# Reading a nanobody interface with an AbiEi antitoxin domain protein

The target, a Marinomonas transcriptional regulator containing an AbiEi antitoxin N-terminal domain: MSEDLLKTFGCVPIQHSSLLAVLHDYKTPNDKIHRWLQQGCLLQVKRGLYVVSPQMSGELWSLPLVANVLYGPSYVSLDYALFYHGLIPEGVVEISSVTTRRSKFYKSDVGRFSYTHLPLPYYSLGIIQVKPAENVSYLMASREKALCDSLLLARNLRVYSVKGLESYLQQDLRLDFYELAQFDIALVKKLAESGTKAALLGLLVTLLESLSC

The starting binder, a 124-residue nanobody: QVQLQESGGGLVQAGESLRLSCAASGGTVSSGTLGWFRQAPGKEREFVASISAGGNTRYAMDFVKGRFTISRDNSKNTLYLQMNSLKPEDTAVYYCAATSLAYDLESPSNYWYWGQGTQVTVSS

A model of the two together, with the target as the first chain:
């Protein structure tokens, strides 16, 4: 049955070419794909990229995995990763990522995905693999990297002292300071040494050292 | 297909504790957010607590007030709700639910899969 073909994809993102491959016996495979989209059995992330609806697959998506596949190279970071790691208390609508490519934004039936540029060598540090299931694995910033990425990309940030940084983290980010005491300071030092906004990240190192007594 | 089954409900005296479990089968929920909701007779289903895939927890402010603790064990595909200092007002059917969304998690409409519920009755 044609519905059984969709179930074979489970919860993972699907390229258009993969759909065409399973529909090789159909005279008009694109009409079938269009019908699935109309029926809500298949949802479009962008042109040429899809997911099977939860009603059809009976499974949960991994939105970070969709983000990794949608535009790469990239890793999930910023508010989404801060929330994931428990550093901020509120859930986020946007799945935010960092990339070495030009910044980009996608609005889709599946969600809102943002990609913001950060340069090498800074980019390559502090990325972790998250594997919540055997068939689901994606790249995300560590909690240290997620905070550093957020500081680098904050618009109009005017922080020149440790006390100023502390105020920003508490008031603007509403960050859980209890979690900061557990940060890997050595990783934050490496991030600061990569040359991108080193003075700002140096203030973060000083703040973290003051908490680790 | 993901299926959720609650257990651990029952009749208890006010001030006592109860631990609810929710086992997921037919698929993994470890990529998603899990939540507890409750519904008293004649009332709307209301949010109790949620826990994200990364372990971030959220509680209903008014009636929970540190008495309830949500947790999850992804290796067992199971969600828990520890309920302490129970009051007669906590009497309800408790439901577990699952979603891939990470926002507006207090709204029942954002959850995709639901259990059948377990009755909790607290006598005075």
């Amino acid at each position: 049955m044609s519905e059984d073909l969709l179930k074979t994809f489970g919860c993972v993102p699907i390229q258009h070419s993969s759909l065409l491959a399973v529909l090789h016996d159909y005279k008009t495979p694109n009409d079938k794909i269009h019908r699935w989209l109309q029926q809500g059995c298949l949802l479009q992330v962008k042109r040429g990229l899809y997911v099977v609806s939860p009603q059809m697959s009976g499974e949960l998506w991994s939105l970070p995995l969709v983000a990794n596949v949608l535009y790469g190279p990239s890793y999930v970071s910023l508010d989404y990763a801060l929330f994931y790691h428990g550093l901020i208390p509120e859930g986020v609508v946007e799945i935010s990522s960092v990339t070495t490519r030009r910044s980009k934004f996608y609005k889709s039936d599946v969600g809102r995905f943002s990609y913001t540029h950060l340069p090498l060598p800074y980019y390559s540090l502090g990325i972790i693999q998250v594997k919540p299931a055997e068939n689901v694995s994606y790249l995300m910033a560590s909690r240290e990297k997620a905070l550093c990425d957020s500081l680098l990309l904050a618009r109009n940030l005017r922080v020149y002292s440790v006390k100023g940084l502390e105020s920003y983290l508490q008031q603007d980010l509403r960050l859980d300071f209890y979690e900061l005491a557990q940060f890997d300071i050595a990783l934050v030092k490496k991030l600061a040494e990569s040359g991108t906004k080193a003075a700002l990240l140096g203030l973060l190192v000083t703040l973290l050292e003051s908490l680790s007594c | 297909q993901v299926q959720l089954q609650e257990s651990g409900g029952g009749l208890v005296q006010a001030g006592e504790s109860l631990r609810l479990s929710c086992a997921a089968s037919g698929g993994t929920v470890s990529s998603g957010t899990l939540g507890w909701f409750r519904q008293a007779p004649g009332k709307e289903r209301e949010f109790v607590a949620s826990i994200s895939a990364g372990g971030n927890t959220r509680y209903a402010m008014d009636f929970v007030k540190g008495r309830f603790t949500i947790s999850r064990d992804n290796s067992k595909n199971t969600l828990y709700l520890q309920m302490n200092s129970l009051k007669p007002e906590d009497t309800a059917v408790y439901y577990c639910a699952a979603t891939s969304l990470a926002y507006d998690l207090e709204s029942p409409s954002n959850y995709w899969y639901w259990g059948q519920g377990t009755q909790v009755t607290v006598s005075s």

The site consists largely of loops. The target's stretch from Pro54 to Ser62 meets the binder's N-terminus and its CDR1 and CDR3 loops. The region from target Phe83 to Val93 meets CDR2 and CDR3, while target Pro132 meets CDR1.

Numbering runs sequentially along each chain and follows no antibody scheme. All structures and outcomes here are computed, not measured. Each trial is compared with the baseline, the best design up to that point.

## Glycine in place of Ser100

What happens with glycine in place of Ser100 in the binder's CDR3?

Predicted binding is weaker, so serine stays. Ser100 rests against target Trp61 and hydrogen-bonds to its backbone, whereas glycine only grazes that area. Losing the bond probably matters, and glycine may also loosen the loop.

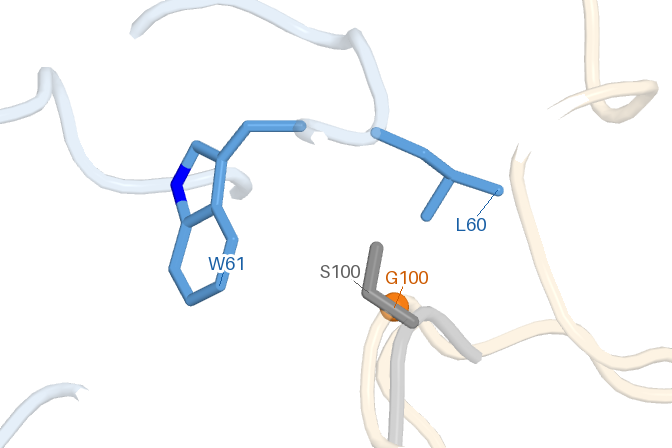
Glycine in place of Ser100 near target Leu60 and Trp61, with the old residue gray, the new one orange and the target blue. These views use one predicted model apiece and draw its polar contacts as dashes; the text follows the consensus of the predictions, so the two can differ.

## Phenylalanine in place of Ser100, leucine in place of Ala102

How does CDR3 respond to phenylalanine in place of Ser100 and leucine in place of Ala102?

Predicted affinity decreases sharply, and both mutations are dropped. In the baseline, Ser100 bonds to target Trp61, and Ala102 lightly brushes target Tyr80, Phe83, Gly91 and Val92. The variant cannot be placed reliably on the target. Crowding is plausible, but neither mutation can be singled out.

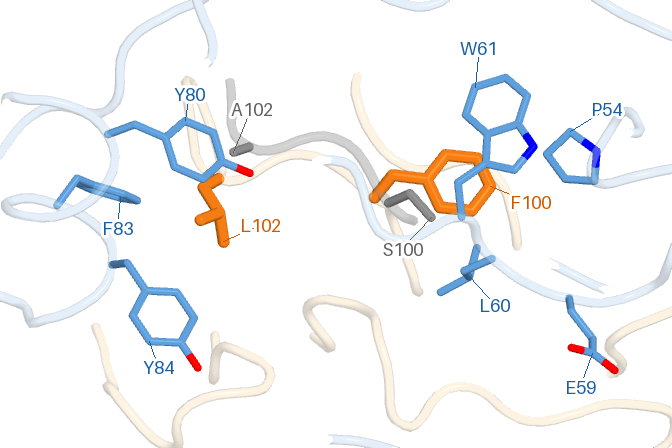
Phenylalanine in place of Ser100 and leucine in place of Ala102, with target Trp61, Tyr80 and Phe83.

## Glutamine in place of Asn56

What does glutamine in place of Asn56 do in CDR2?

It is predicted to be tolerated, with no clear gain, so the baseline stands. Asn56 touches target Phe83 and Gly86 and hydrogen-bonds to the backbone of Phe83 and Ile88. The longer glutamine keeps only the packing against Phe83, suggesting that those bonds are dispensable in this design.

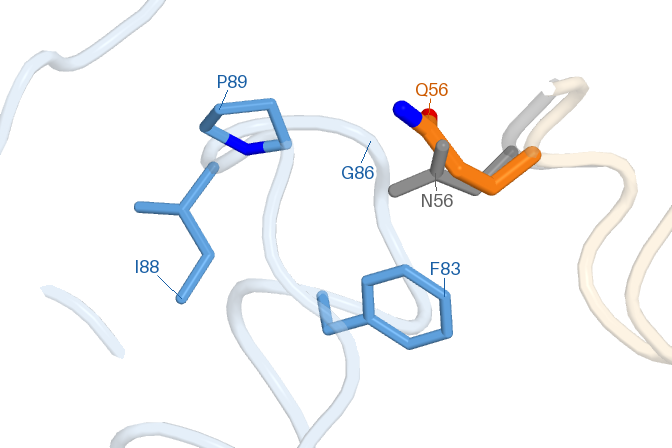
Glutamine in place of Asn56, with target Phe83, Gly86, Ile88 and Pro89.

## Tyrosine in place of Gly54, asparagine in place of Tyr103

What follows from tyrosine in place of Gly54 in CDR2 and asparagine in place of Tyr103 in CDR3?

The modelled interaction gets much weaker, and neither mutation is kept. Gly54 skims target Tyr84 and Tyr103 lies against target Val93, but the variant has no dependable bound structure. Added bulk at 54, the lost ring at 103, or both could be responsible.

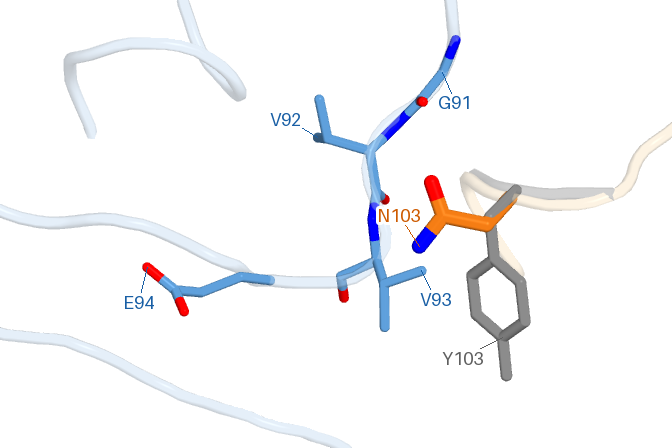
Asparagine in place of Tyr103, overlaid on the baseline pose beside target Gly91 to Glu94.

## Aspartate in place of Ser30

How does aspartate in place of Ser30 affect CDR1?

Predicted affinity decreases, leaving the baseline unchanged. Both residues touch target Pro132, but only serine hydrogen-bonds to its backbone, probably because a hydroxyl can donate to a carbonyl and a carboxylate cannot. Elsewhere, binder Thr28 gains contact with target Ala133, while binder Asn56 loses its bond to target Phe83.

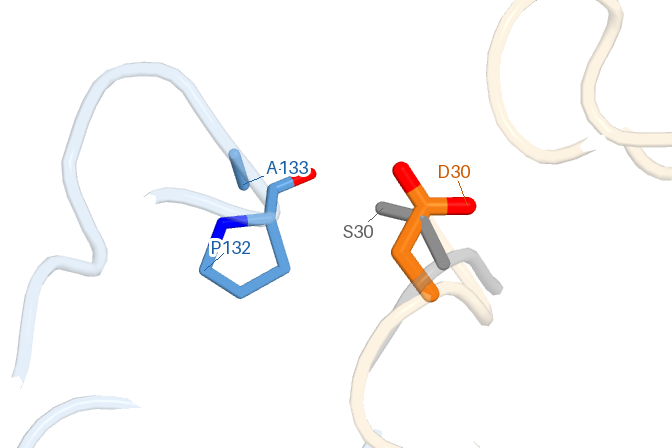
Aspartate in place of Ser30, with target Pro132 and Ala133.

## Phenylalanine in place of Thr28, asparagine in place of Ser31

What comes of phenylalanine in place of Thr28 and asparagine in place of Ser31, both in CDR1?

The pair is predicted to be advantageous and enters the baseline. Ser31 leans on target Ser62, whereas Asn31 hydrogen-bonds to the backbone of target Leu60. Position 28 makes only glancing contact before and after. The new bond is a reasonable explanation, although the trial does not separate the two mutations.

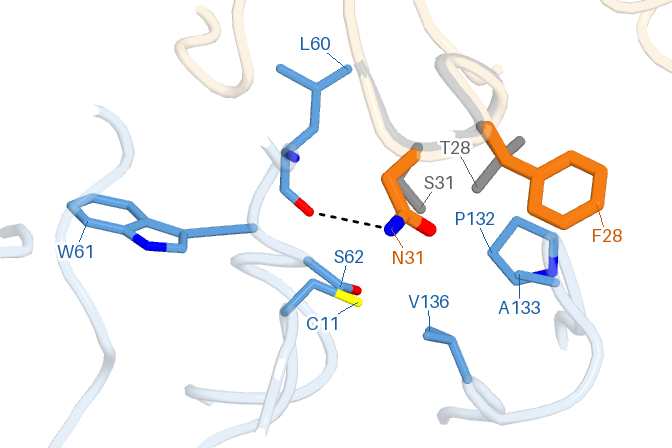
Phenylalanine in place of Thr28 and asparagine in place of Ser31, with target Leu60, Ser62 and Ala133.

## Glycine in place of Ser52

What is the effect of glycine in place of Ser52 in CDR2?

Predicted binding is much stronger, and Gly52 joins the baseline. Serine sits against target Phe83, while glycine makes no lasting target contact. Nearby, binder Asn56 shifts its packing from target Phe83 and Gly86 to Tyr84. The benefit therefore seems indirect: removing a side chain may let the loop settle more comfortably.

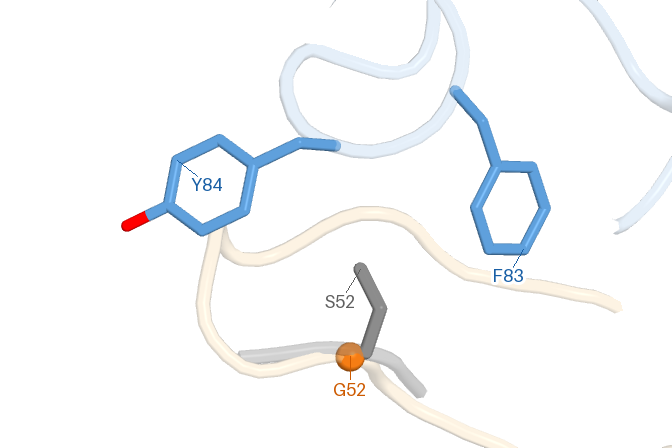
Glycine in place of Ser52, with target Phe83 and Tyr84.

## Phenylalanine in place of Asn31, asparagine in place of Gly54

How does the binder fare with phenylalanine in place of Asn31 in CDR1 and asparagine in place of Gly54 in CDR2?

This combination is predicted to be severely damaging and is discarded. Asn31 now touches target Trp61 and Ser62 besides bonding to Leu60, and Gly54 just reaches target Tyr84. No trustworthy pose emerges for the variant. Phenylalanine's ring cannot replace an amide's hydrogen bond, though losing glycine could also contribute.

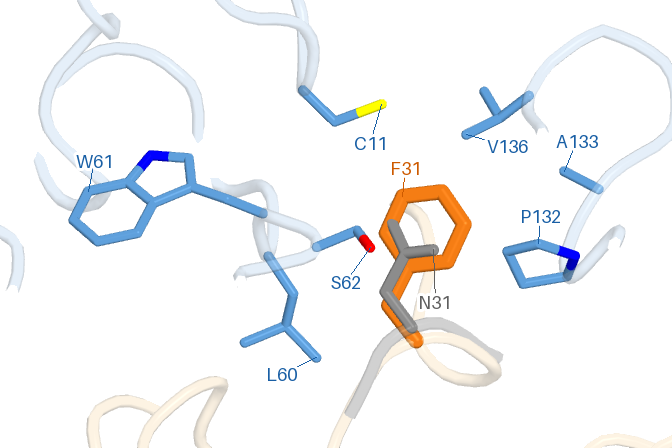
Phenylalanine in place of Asn31, with target Leu60, Trp61, Ser62 and Pro132.

## Arginine in place of Asn56, methionine in place of Tyr113

What results from arginine in place of Asn56 in CDR2 and methionine in place of Tyr113 in CDR3?

Predicted affinity decreases greatly, so neither is carried forward. Arginine touches target Phe83 and Pro89 but gives up asparagine's Phe83 bond and Tyr84 contact. Methionine still lies along target Gly58 to Leu60 but, having no hydroxyl, loses tyrosine's bonds to the Pro54 and Glu59 backbone.

Binder Ser30 and Leu105 also lose packing, while Ser100 gains contact with target Leu63. The cost cannot be assigned to one mutation.

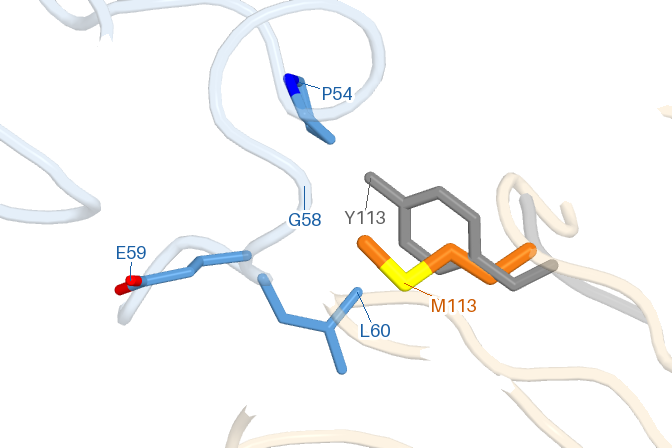
Methionine in place of Tyr113, with target Pro54, Gly58, Glu59 and Leu60.

## Arginine in place of Asn31, leucine in place of Gly32

What if CDR1 carries arginine in place of Asn31 and leucine in place of Gly32?

The modelled interaction gets far weaker, and the baseline holds. Asn31 bonds to target Leu60, which Gly32 only brushes. The variant's position on the target is uncertain, so crowding by the two larger side chains remains a guess.

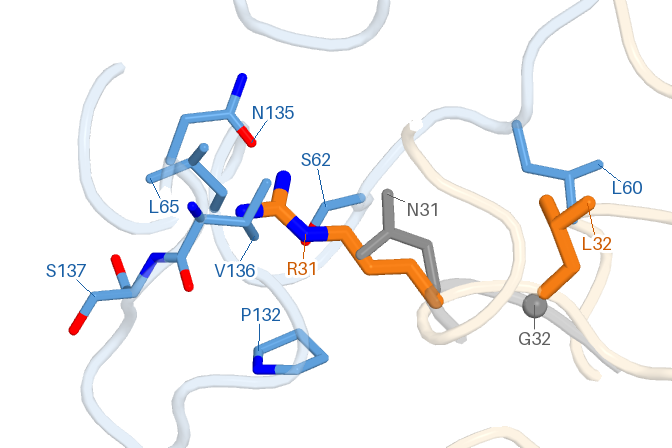
Arginine in place of Asn31 and leucine in place of Gly32, overlaid on the baseline pose near target Leu60, Ser62 and Val136.

## Asparagine in place of Thr99

What does asparagine in place of Thr99 do in CDR3?

Predicted binding is much weaker, so threonine remains. Either residue makes only faint contact with target Leu60. Binder Asn31 trades contact with target Ser62 for Pro132, and binder Asn56 gains packing against target Phe83. These small shifts do not explain so large a loss.

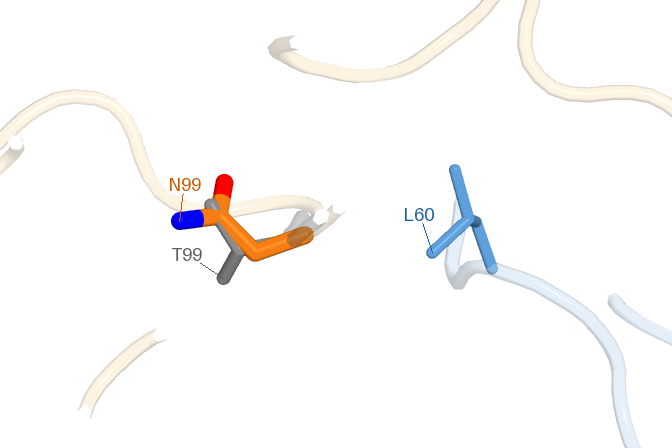
Asparagine in place of Thr99, with target Leu60.

## Aspartate in place of Asn56

How does CDR2 respond to aspartate in place of Asn56?

The mutation is predicted to be highly damaging and is not kept. Asn56 bonds to the backbone of target Phe83 and touches Tyr84, while the variant yields no reliable complex. Since glutamine is tolerated without that bond in an earlier baseline, negative charge near backbone carbonyls may matter more than the bond itself.

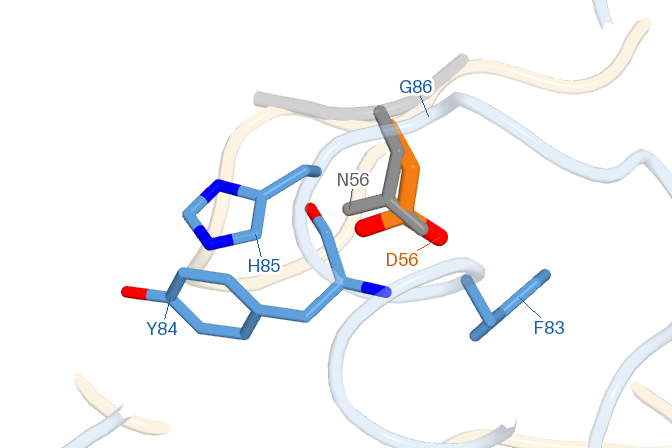
Aspartate in place of Asn56, overlaid on the baseline pose beside target Phe83 to Gly86.

## Leucine in place of Tyr103

What happens with leucine in place of Tyr103 in CDR3?

Predicted affinity decreases steeply, and tyrosine stays. Both side chains contact target Val92 and Val93, but with leucine, binder Ala102 loses contact with target Tyr80 and binder Asn31 with target Ser62. Tyrosine's broad ring may help seat the wider interface in a way leucine cannot.

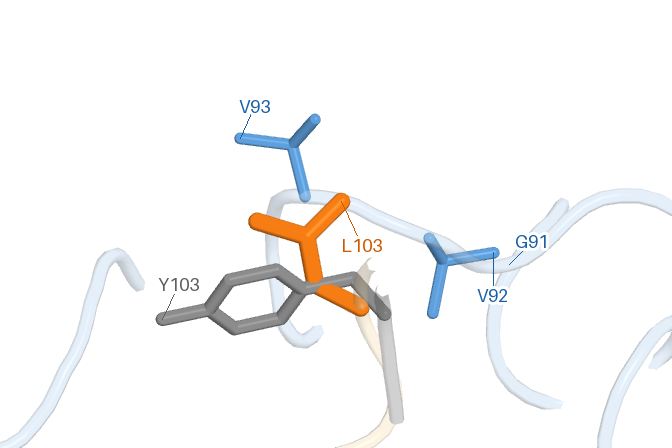
Leucine in place of Tyr103, with target Gly91, Val92 and Val93.

## Tyrosine in place of Ser30, methionine in place of Tyr103

What comes of tyrosine in place of Ser30 in CDR1 and methionine in place of Tyr103 in CDR3?

Predicted binding is far weaker, and both are set aside. Tyr30 spreads across target Pro132, Ala133 and Val136 but lacks serine's backbone bond. Met103 keeps target Val93 and loses Val92. Binder Asn31 gains packing against target Leu60, while binder Ala102 parts from target Tyr80. The added contacts apparently fail to offset the losses, though either mutation could dominate.

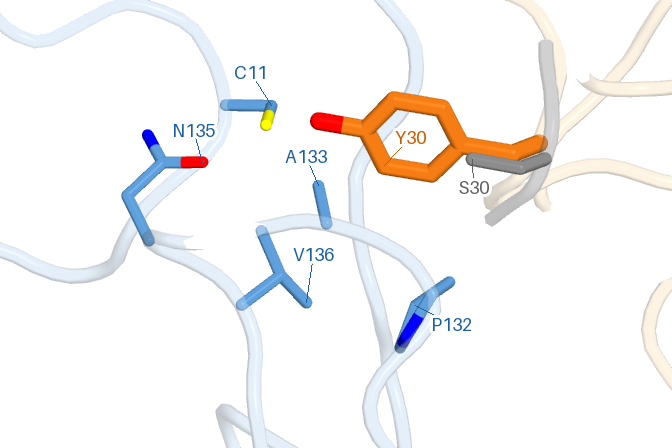
Tyrosine in place of Ser30, with target Pro132, Ala133 and Val136.

## Serine in place of Asn56, leucine in place of Tyr103

How does serine in place of Asn56 in CDR2 combine with leucine in place of Tyr103 in CDR3?

The modelled interaction gets much weaker, so the baseline is retained. Serine preserves the bond to target Phe83 but loses the Tyr84 contact, and leucine still meets target Val92 and Val93. Leucine alone already carries a large predicted cost, so it may account for this result, leaving serine's effect unclear.

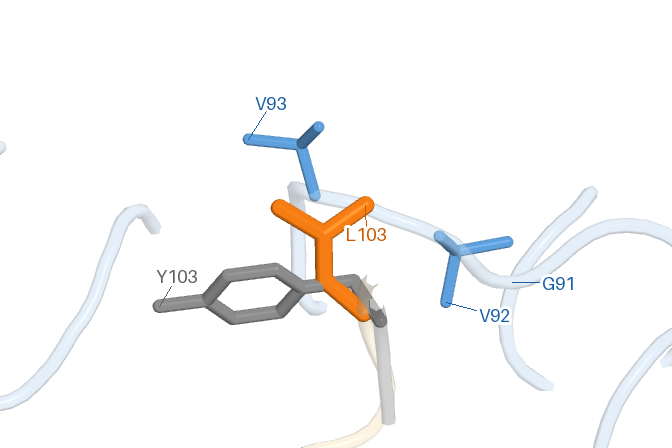
Leucine in place of Tyr103, beside target Gly91 to Val93.

## The resulting design

The best design overall has phenylalanine in place of Thr28, asparagine in place of Ser31 and glycine in place of Ser52. Its interface is modelled with confidence, and its predicted binding is much stronger than the starting nanobody's.

Its sequence: QVQLQESGGGLVQAGESLRLSCAASGGFVSNGTLGWFRQAPGKEREFVASIGAGGNTRYAMDFVKGRFTISRDNSKNTLYLQMNSLKPEDTAVYYCAATSLAYDLESPSNYWYWGQGTQVTVSS

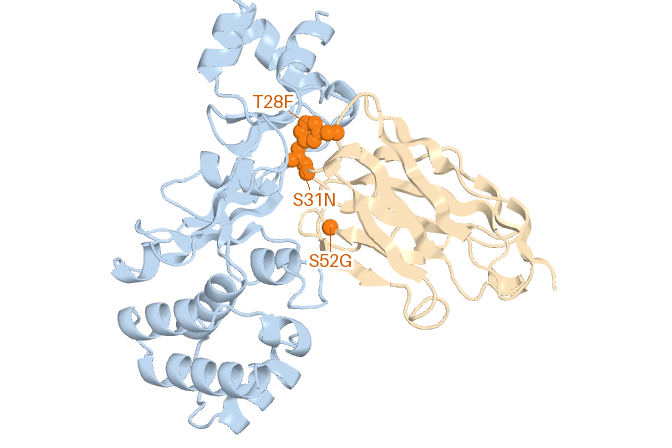
The final complex, with the target pale blue, the binder pale orange and the side chains that differ from the start as orange spheres.

## What this target wants from a binder

The predictions favor neutral hydrogen-bonding side chains facing the target's exposed backbone: binder Ser30 at target Pro132, Asn31 at Leu60, Asn56 at Phe83, Ser100 at Trp61, and Tyr113 at Pro54 and Glu59. Aromatic residues supply packing, with binder Tyr103 against target Val92 and Val93, and binder Trp112, never varied, against target Pro54, Leu60 and Trp61. Binder Gly52 and Thr99 are favored despite little direct contact.

The predictions argue against giving the binder aspartate at 30 or 56, asparagine at 99, glycine at 100 or leucine at 103. Bulkier residues at 30 to 32, 54, 100 and 102 also look risky, although that evidence comes only from paired mutations.